Researcher: A leucine set between a proline and two glycines marks out a loop in this site on the target, the RelE protein.

The target sequence is: MAWTIDYTDTAKTQLRKLDKQSAKRILDFMDERVSSRDDPRTTGKALTGPLGGLWRYRVGDFRVICDIQDGALRILVVQLGNRREAYR

The starting nanobody is: QVQLQESGGGLVQPGGSLRLSCAASGFTIRETGMSWVRQAPGEGREWVSGILPGRGNTDYADSVKGRFTIARDNVKNTLYLLMDSLKSDDTAVYYCAKINLLKFNLGIDAAESWGQGTQVTVSS

Numbering runs sequentially along each chain, not by an antibody scheme. How does the binder substitution L52S rank against the start?

Modeller: All structures and binding effects here are computed, not measured. L52S ranks above the start in predicted binding and becomes the working design. Leu52, in the binder's CDR2 loop, rests against target Leu51 and Leu54, whereas serine only grazes Leu51. Since less contact does better, the leucine may crowd this loop.

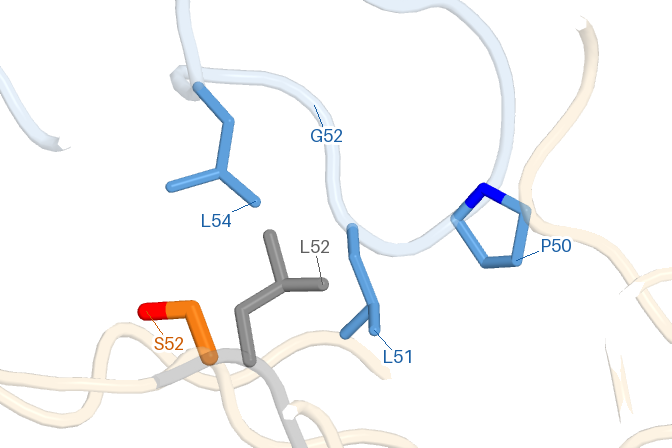
L52S beside target Leu51 and Leu54, with the old side chain gray, the new one orange and target residues blue. Dashes in these pictures mark polar contacts in a single prediction; the discussion ignores those that don't recur across predictions.

Researcher: Would G50D be worth keeping?

Modeller: No, predicted binding declines. Gly50 in CDR2 lies just within reach of target Leu51, and with aspartate the binder has no reliable placement. A charge beside that leucine could be costly, as could the added bulk.

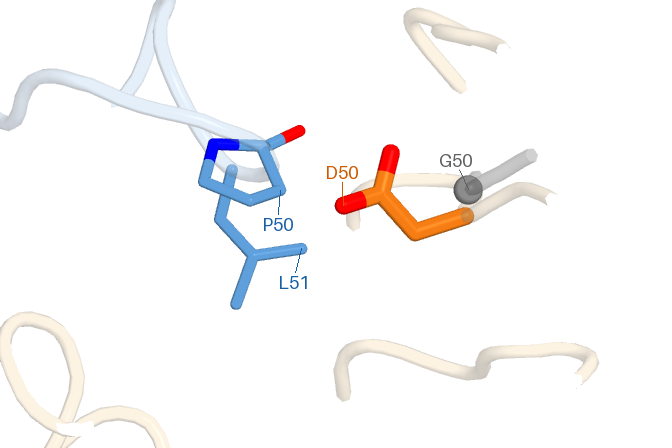
G50D near target Pro50 and Leu51.

Researcher: Does E31R with G50I outperform the working design?

Modeller: No, it is predicted to underperform by a wide margin. Glu31 in CDR1 lies against target Thr8, Asp9 and Thr10, hydrogen bonding to the backbone of the latter two and to the Thr10 side chain. Arginine is poorly suited to accepting such bonds, and isoleucine may crowd target Leu51. The mutant's position is uncertain, and either substitution could be responsible.

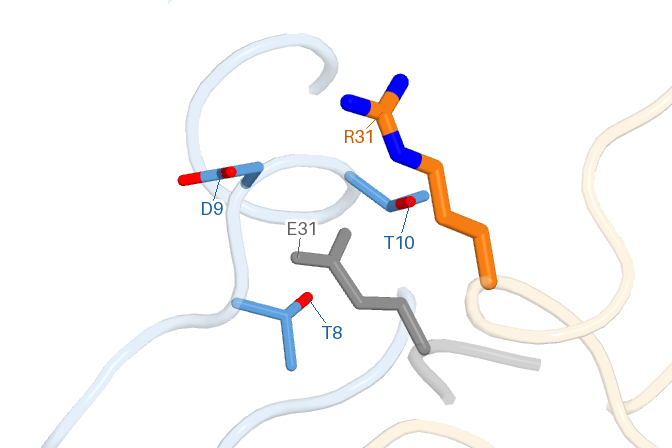
E31R with target Thr8, Asp9 and Thr10.

Researcher: How well does the nanobody bind after I99T?

Modeller: Less well than before, by prediction. Ile99 in CDR3 leans on target Leu51, and threonine trades that for a backbone hydrogen bond to target Gln79. Binder Asn57 and Lys98 gain hydrogen bonds, but Glu31 loses those to target Thr10. The new polar contacts apparently do not repay the losses.

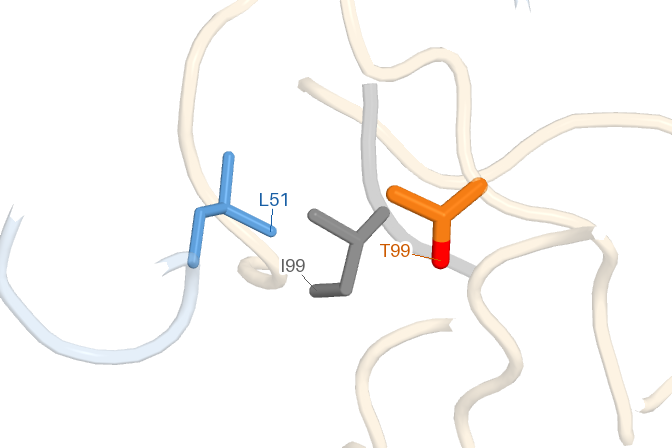
I99T beside target Leu51.

Researcher: What do I51L and L101G together do to binding strength?

Modeller: Predicted strength drops sharply. Binder Ile51 only brushes target Leu51, but Leu101 in CDR3 nestles against target Leu54, Ile65 and Gln79, with a backbone hydrogen bond to Gln79. Removing that hydrophobic side chain is the likelier cause, though the substitutions are not separated and the mutant gives no dependable complex.

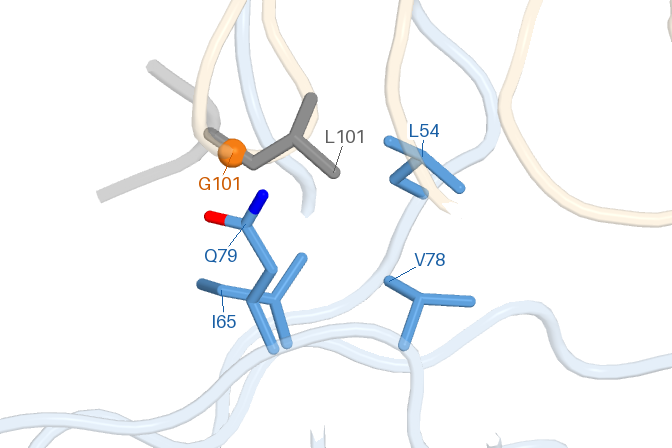
L101G, laid onto the earlier design's pose, among target Leu54, Ile65, Val78 and Gln79.

Researcher: Where does E31M with D59V rank?

Modeller: Below the working design in predicted binding. Met31 touches target Thr8 and Leu76 but makes none of glutamate's hydrogen bonds. Position 59 in CDR2 meets target Pro50 as either aspartate or valine. The missing bonds may explain the decline, without ruling out a cost from valine.

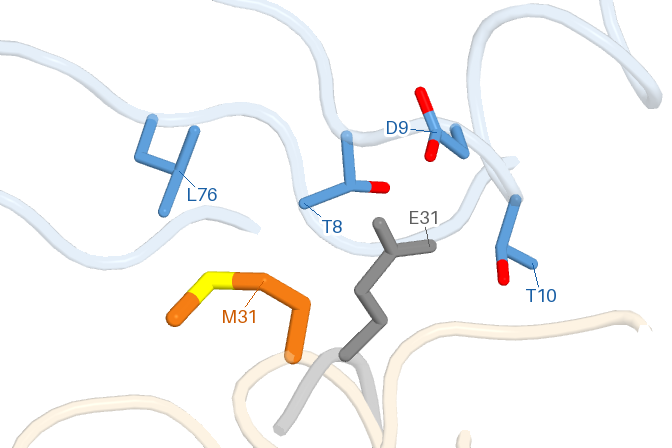
E31M with target Thr8, Asp9, Thr10 and Leu76.

Researcher: Is E31R with I51V worth adopting?

Modeller: No, computed binding falls steeply, and no trustworthy arrangement emerges. I51V trims a binder residue with little target contact, while E31R replaces a well-connected one. Both Arg31 mutants fare badly, which suggests that glutamate's hydrogen bonds outweigh its repulsion from target Asp9, although neither tests arginine alone.

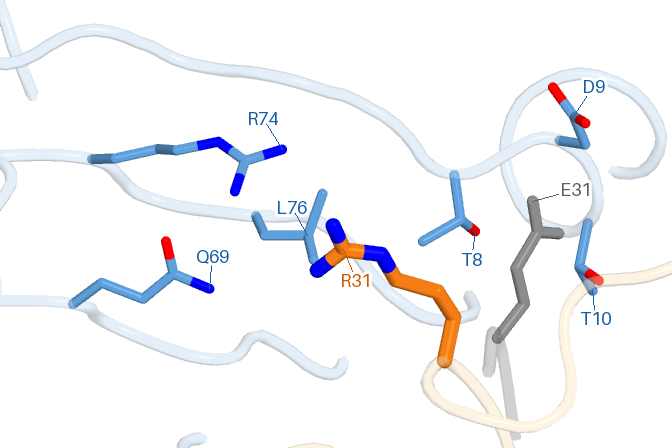
E31R with target Thr8, Asp9, Thr10, Gln69, Arg74 and Leu76.

Researcher: Is it fair to say L106F beats the working design?

Modeller: No, it is expected to underperform. Leu106 in CDR3 contacts target Leu47 and Leu51, and its backbone hydrogen bonds to that of target Thr48. Phenylalanine lies against target Pro50 and Leu51, without the Leu47 contact or the bond. The ring is also hydrophobic, but its shape may hold the backbones apart.

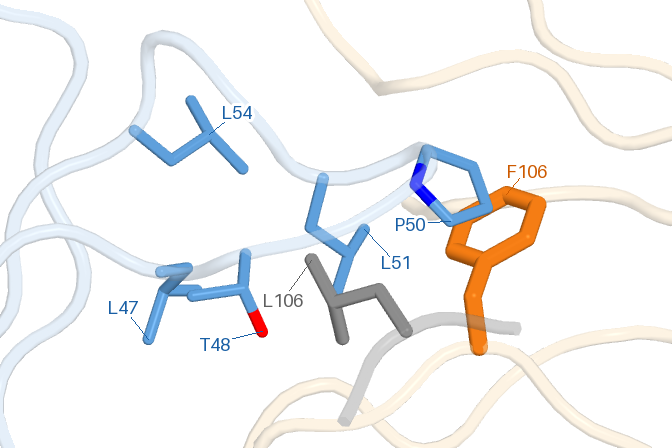
L106F beside target Leu47, Thr48, Pro50 and Leu51.

Researcher: How well does it bind with L101K and N105V?

Modeller: Probably far less well, according to the prediction, and its placement is unresolved. Lysine brings a charge to where Leu101 meets the nonpolar target residues Leu54 and Ile65. Asn105, also in CDR3, merely skims target Thr48 and Gly49. Burying a charge is a plausible penalty, but valine may contribute.

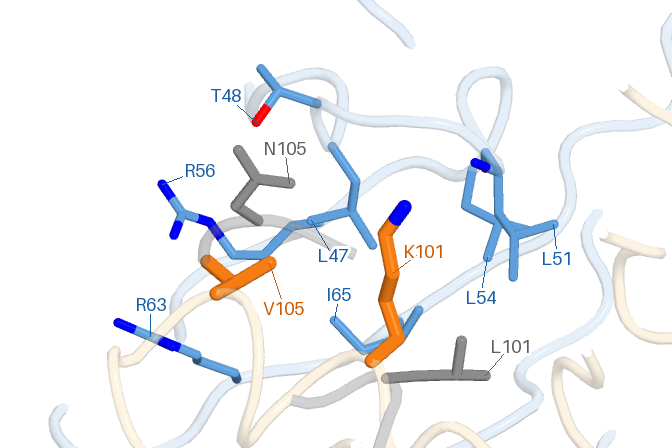
L101K and N105V, laid onto the earlier design's pose, near target Thr48, Leu51, Leu54 and Ile65.

Researcher: What is the impact of N100D with F104Y?

Modeller: Predicted binding strength increases, and both CDR3 substitutions join the working design. Asn100 hardly reaches target Gln79, whereas aspartate hydrogen bonds to it. Phe104 has only glancing contacts, whereas tyrosine settles against target Leu47, Arg56 and Ile65, a mixed surface that may suit a ring with a polar tip. Binder Arg55 loses its salt bridge to target Asp67. The net gain cannot be assigned to either substitution alone.

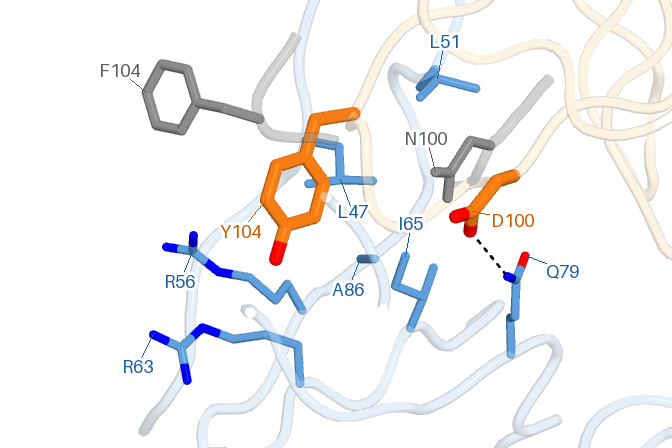
N100D and F104Y with target Leu47, Arg56, Ile65 and Gln79.

Researcher: How should G54I be ranked?

Modeller: Far above the working design in predicted binding, so it is carried forward. Gly54 in CDR2 scarcely meets target Asp67, while isoleucine reaches Leu76 and Val78 on a target strand. Covering that hydrophobic pair probably supplies the gain. Binder Glu31 also adds contacts, including a backbone hydrogen bond to target Gln79, as Asp100 and Leu101 lose their bonds to that residue.

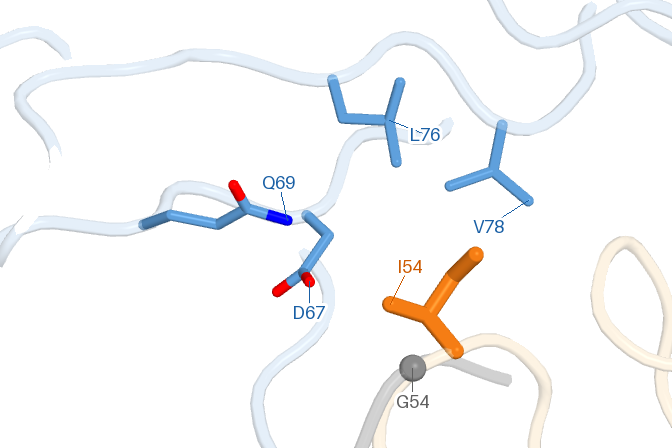
G54I with target Asp67, Gln69, Leu76 and Val78.

Researcher: Would S52K be worth keeping?

Modeller: No, modelled binding declines greatly. Ser52 sits lightly by target Pro50 and Leu51. Lysine presses on Leu51 and hydrogen bonds to the target Gly52 backbone, but binder Arg55, Asn57 and Asp59 each lose a contact with that loop. As with leucine, a large side chain here seems to spoil the surrounding fit.

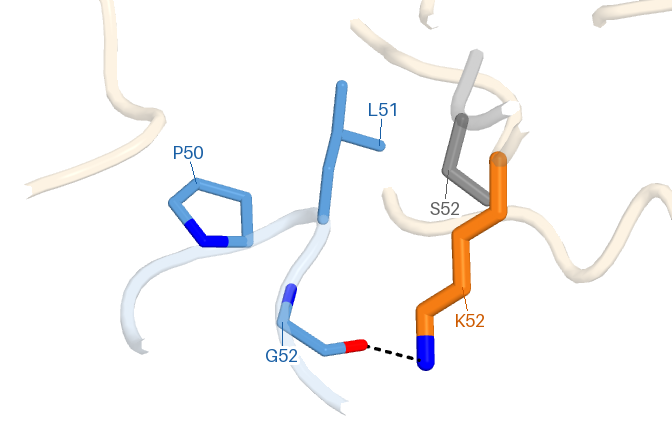
S52K beside target Pro50, Leu51 and Gly52.

Researcher: Does L101I outperform the working design?

Modeller: No, predicted performance is on par, and Leu101 stays. Isoleucine keeps the contacts with target Leu51 and Gln79 and adds Ile65, while binder Leu102 picks up target Arg63. Either aliphatic shape appears to fill this space adequately.

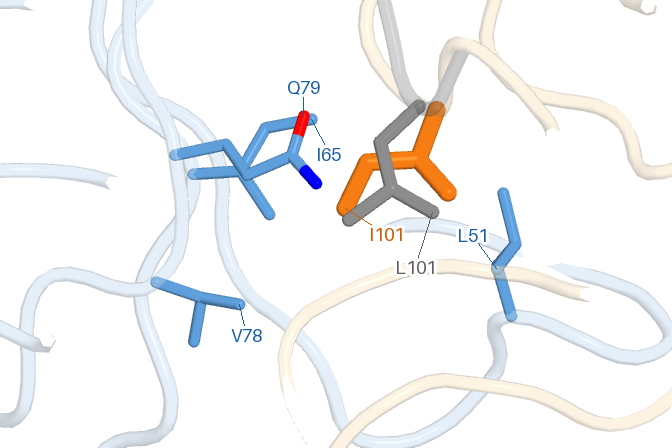
L101I among target Leu51, Ile65, Val78 and Gln79.

Researcher: After E31D and S52L, how well does it bind?

Modeller: It is expected to bind much less well. The shorter Asp31 keeps hydrogen bonds to target Thr10 and Gln79 but loses those to the backbone of Asp9 and Thr10. Leu52 again meets target Leu51 and Leu54, the binder shifts, and its Arg55 and Asn57 lose loop contacts. Leucine has already ranked below serine here, so aspartate's share is unclear.

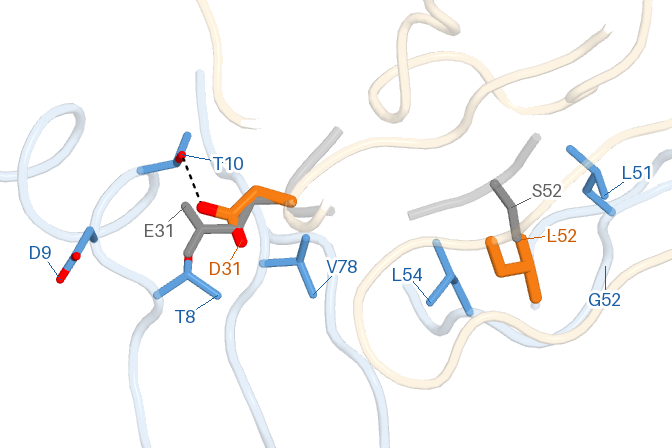
E31D and S52L with target Thr8, Asp9, Thr10, Leu51 and Leu54.

Researcher: What effect does I54K have on binding strength?

Modeller: Computed strength decreases sharply. Ile54 covers target Leu76 and Val78, and with lysine there is no credible docking to inspect. A charged tip presumably suits that nonpolar patch poorly, even with target Asp67 nearby.

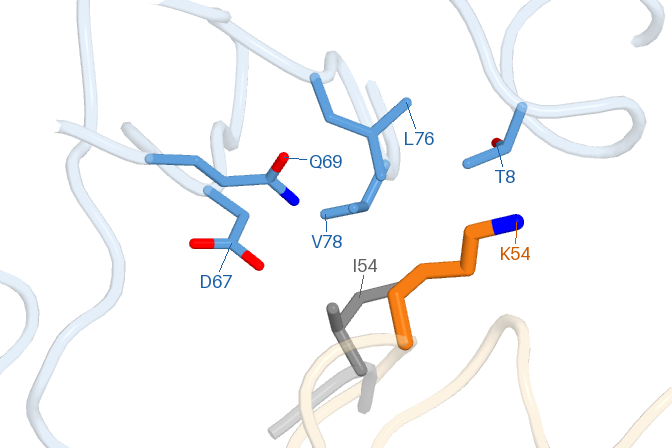
I54K near target Asp67, Leu76 and Val78.

Researcher: Where does E31K with L106N stand?

Modeller: Far below the working design, by prediction. Lys31 loses glutamate's hydrogen bonds and only grazes target Thr10 and Gln79. Asn106 leaves target Pro50 and Leu51 for Leu47, and bonds to the backbone of target Ala46 and Thr48. The binder moves, and its Ile54 slips off target Val78. Either substitution could drive this rearrangement.

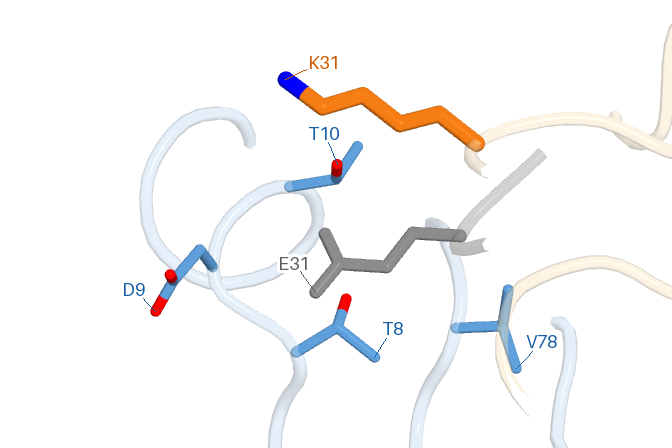
E31K with target Thr8, Asp9, Thr10 and Val78.

Researcher: Is L102I worth adopting?

Modeller: Not especially; predicted binding barely changes, so Leu102 stays. This CDR3 leucine contacts target Ile65, Leu80 and Gly81, while isoleucine contacts Arg63 and Gly81. Binder Leu101 gains target Ile65 and Tyr104 gains target Arg63, so the neighbours may compensate.

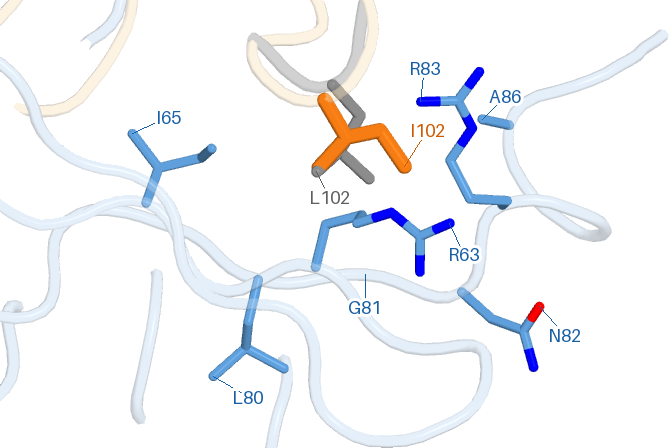
L102I among target Arg63, Ile65, Leu80 and Gly81.

Researcher: Which design ranks highest overall?

Modeller: The one carrying L52S, G54I, N100D and F104Y. It is predicted to bind far better than the start, and its interface is modelled with confidence.

Its sequence is: QVQLQESGGGLVQPGGSLRLSCAASGFTIRETGMSWVRQAPGEGREWVSGISPIRGNTDYADSVKGRFTIARDNVKNTLYLLMDSLKSDDTAVYYCAKIDLLKYNLGIDAAESWGQGTQVTVSS

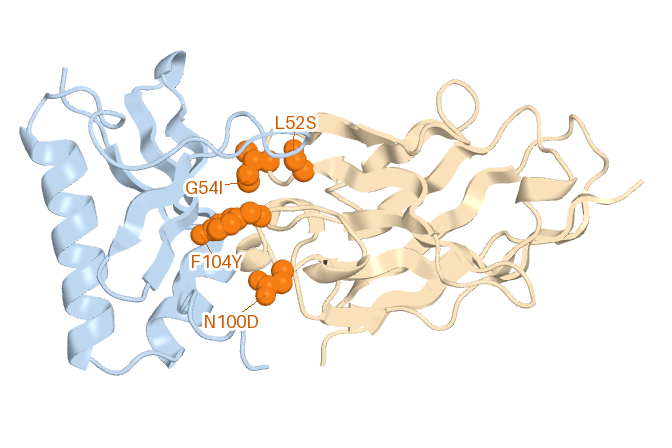
The final complex, with the target pale blue, the binder pale orange and side chains that differ from the start as orange spheres.

Researcher: What does this target want from a binder?

Modeller: The predictions favor hydrophobic cover on the target's strands and around its Leu51, bordered by hydrogen bonds. Isoleucine at binder position 54 covers target Leu76 and Val78 and does far better than glycine or lysine. In CDR3, positions 101 and 102 take leucine or isoleucine, 99 prefers isoleucine to threonine, and 106 prefers leucine to phenylalanine. Asp100 and Tyr104 are favored as a pair.

On the polar side, binder Glu31 bonds to target Asp9 and Thr10, and every mutant replacing it ranks lower, though each carries a second substitution. In the final model, binder Thr32 bonds to target Gln79, Asn57 bonds to the backbone of target Pro50 and Gly52, and Arg55 again forms its salt bridge with target Asp67.

Next to target Leu51, the predictions favor small binder residues, glycine at 50 and serine at 52. They argue against bulk at those two positions, against lysine facing the hydrophobic patches, and against gaining one contact at the cost of several around it.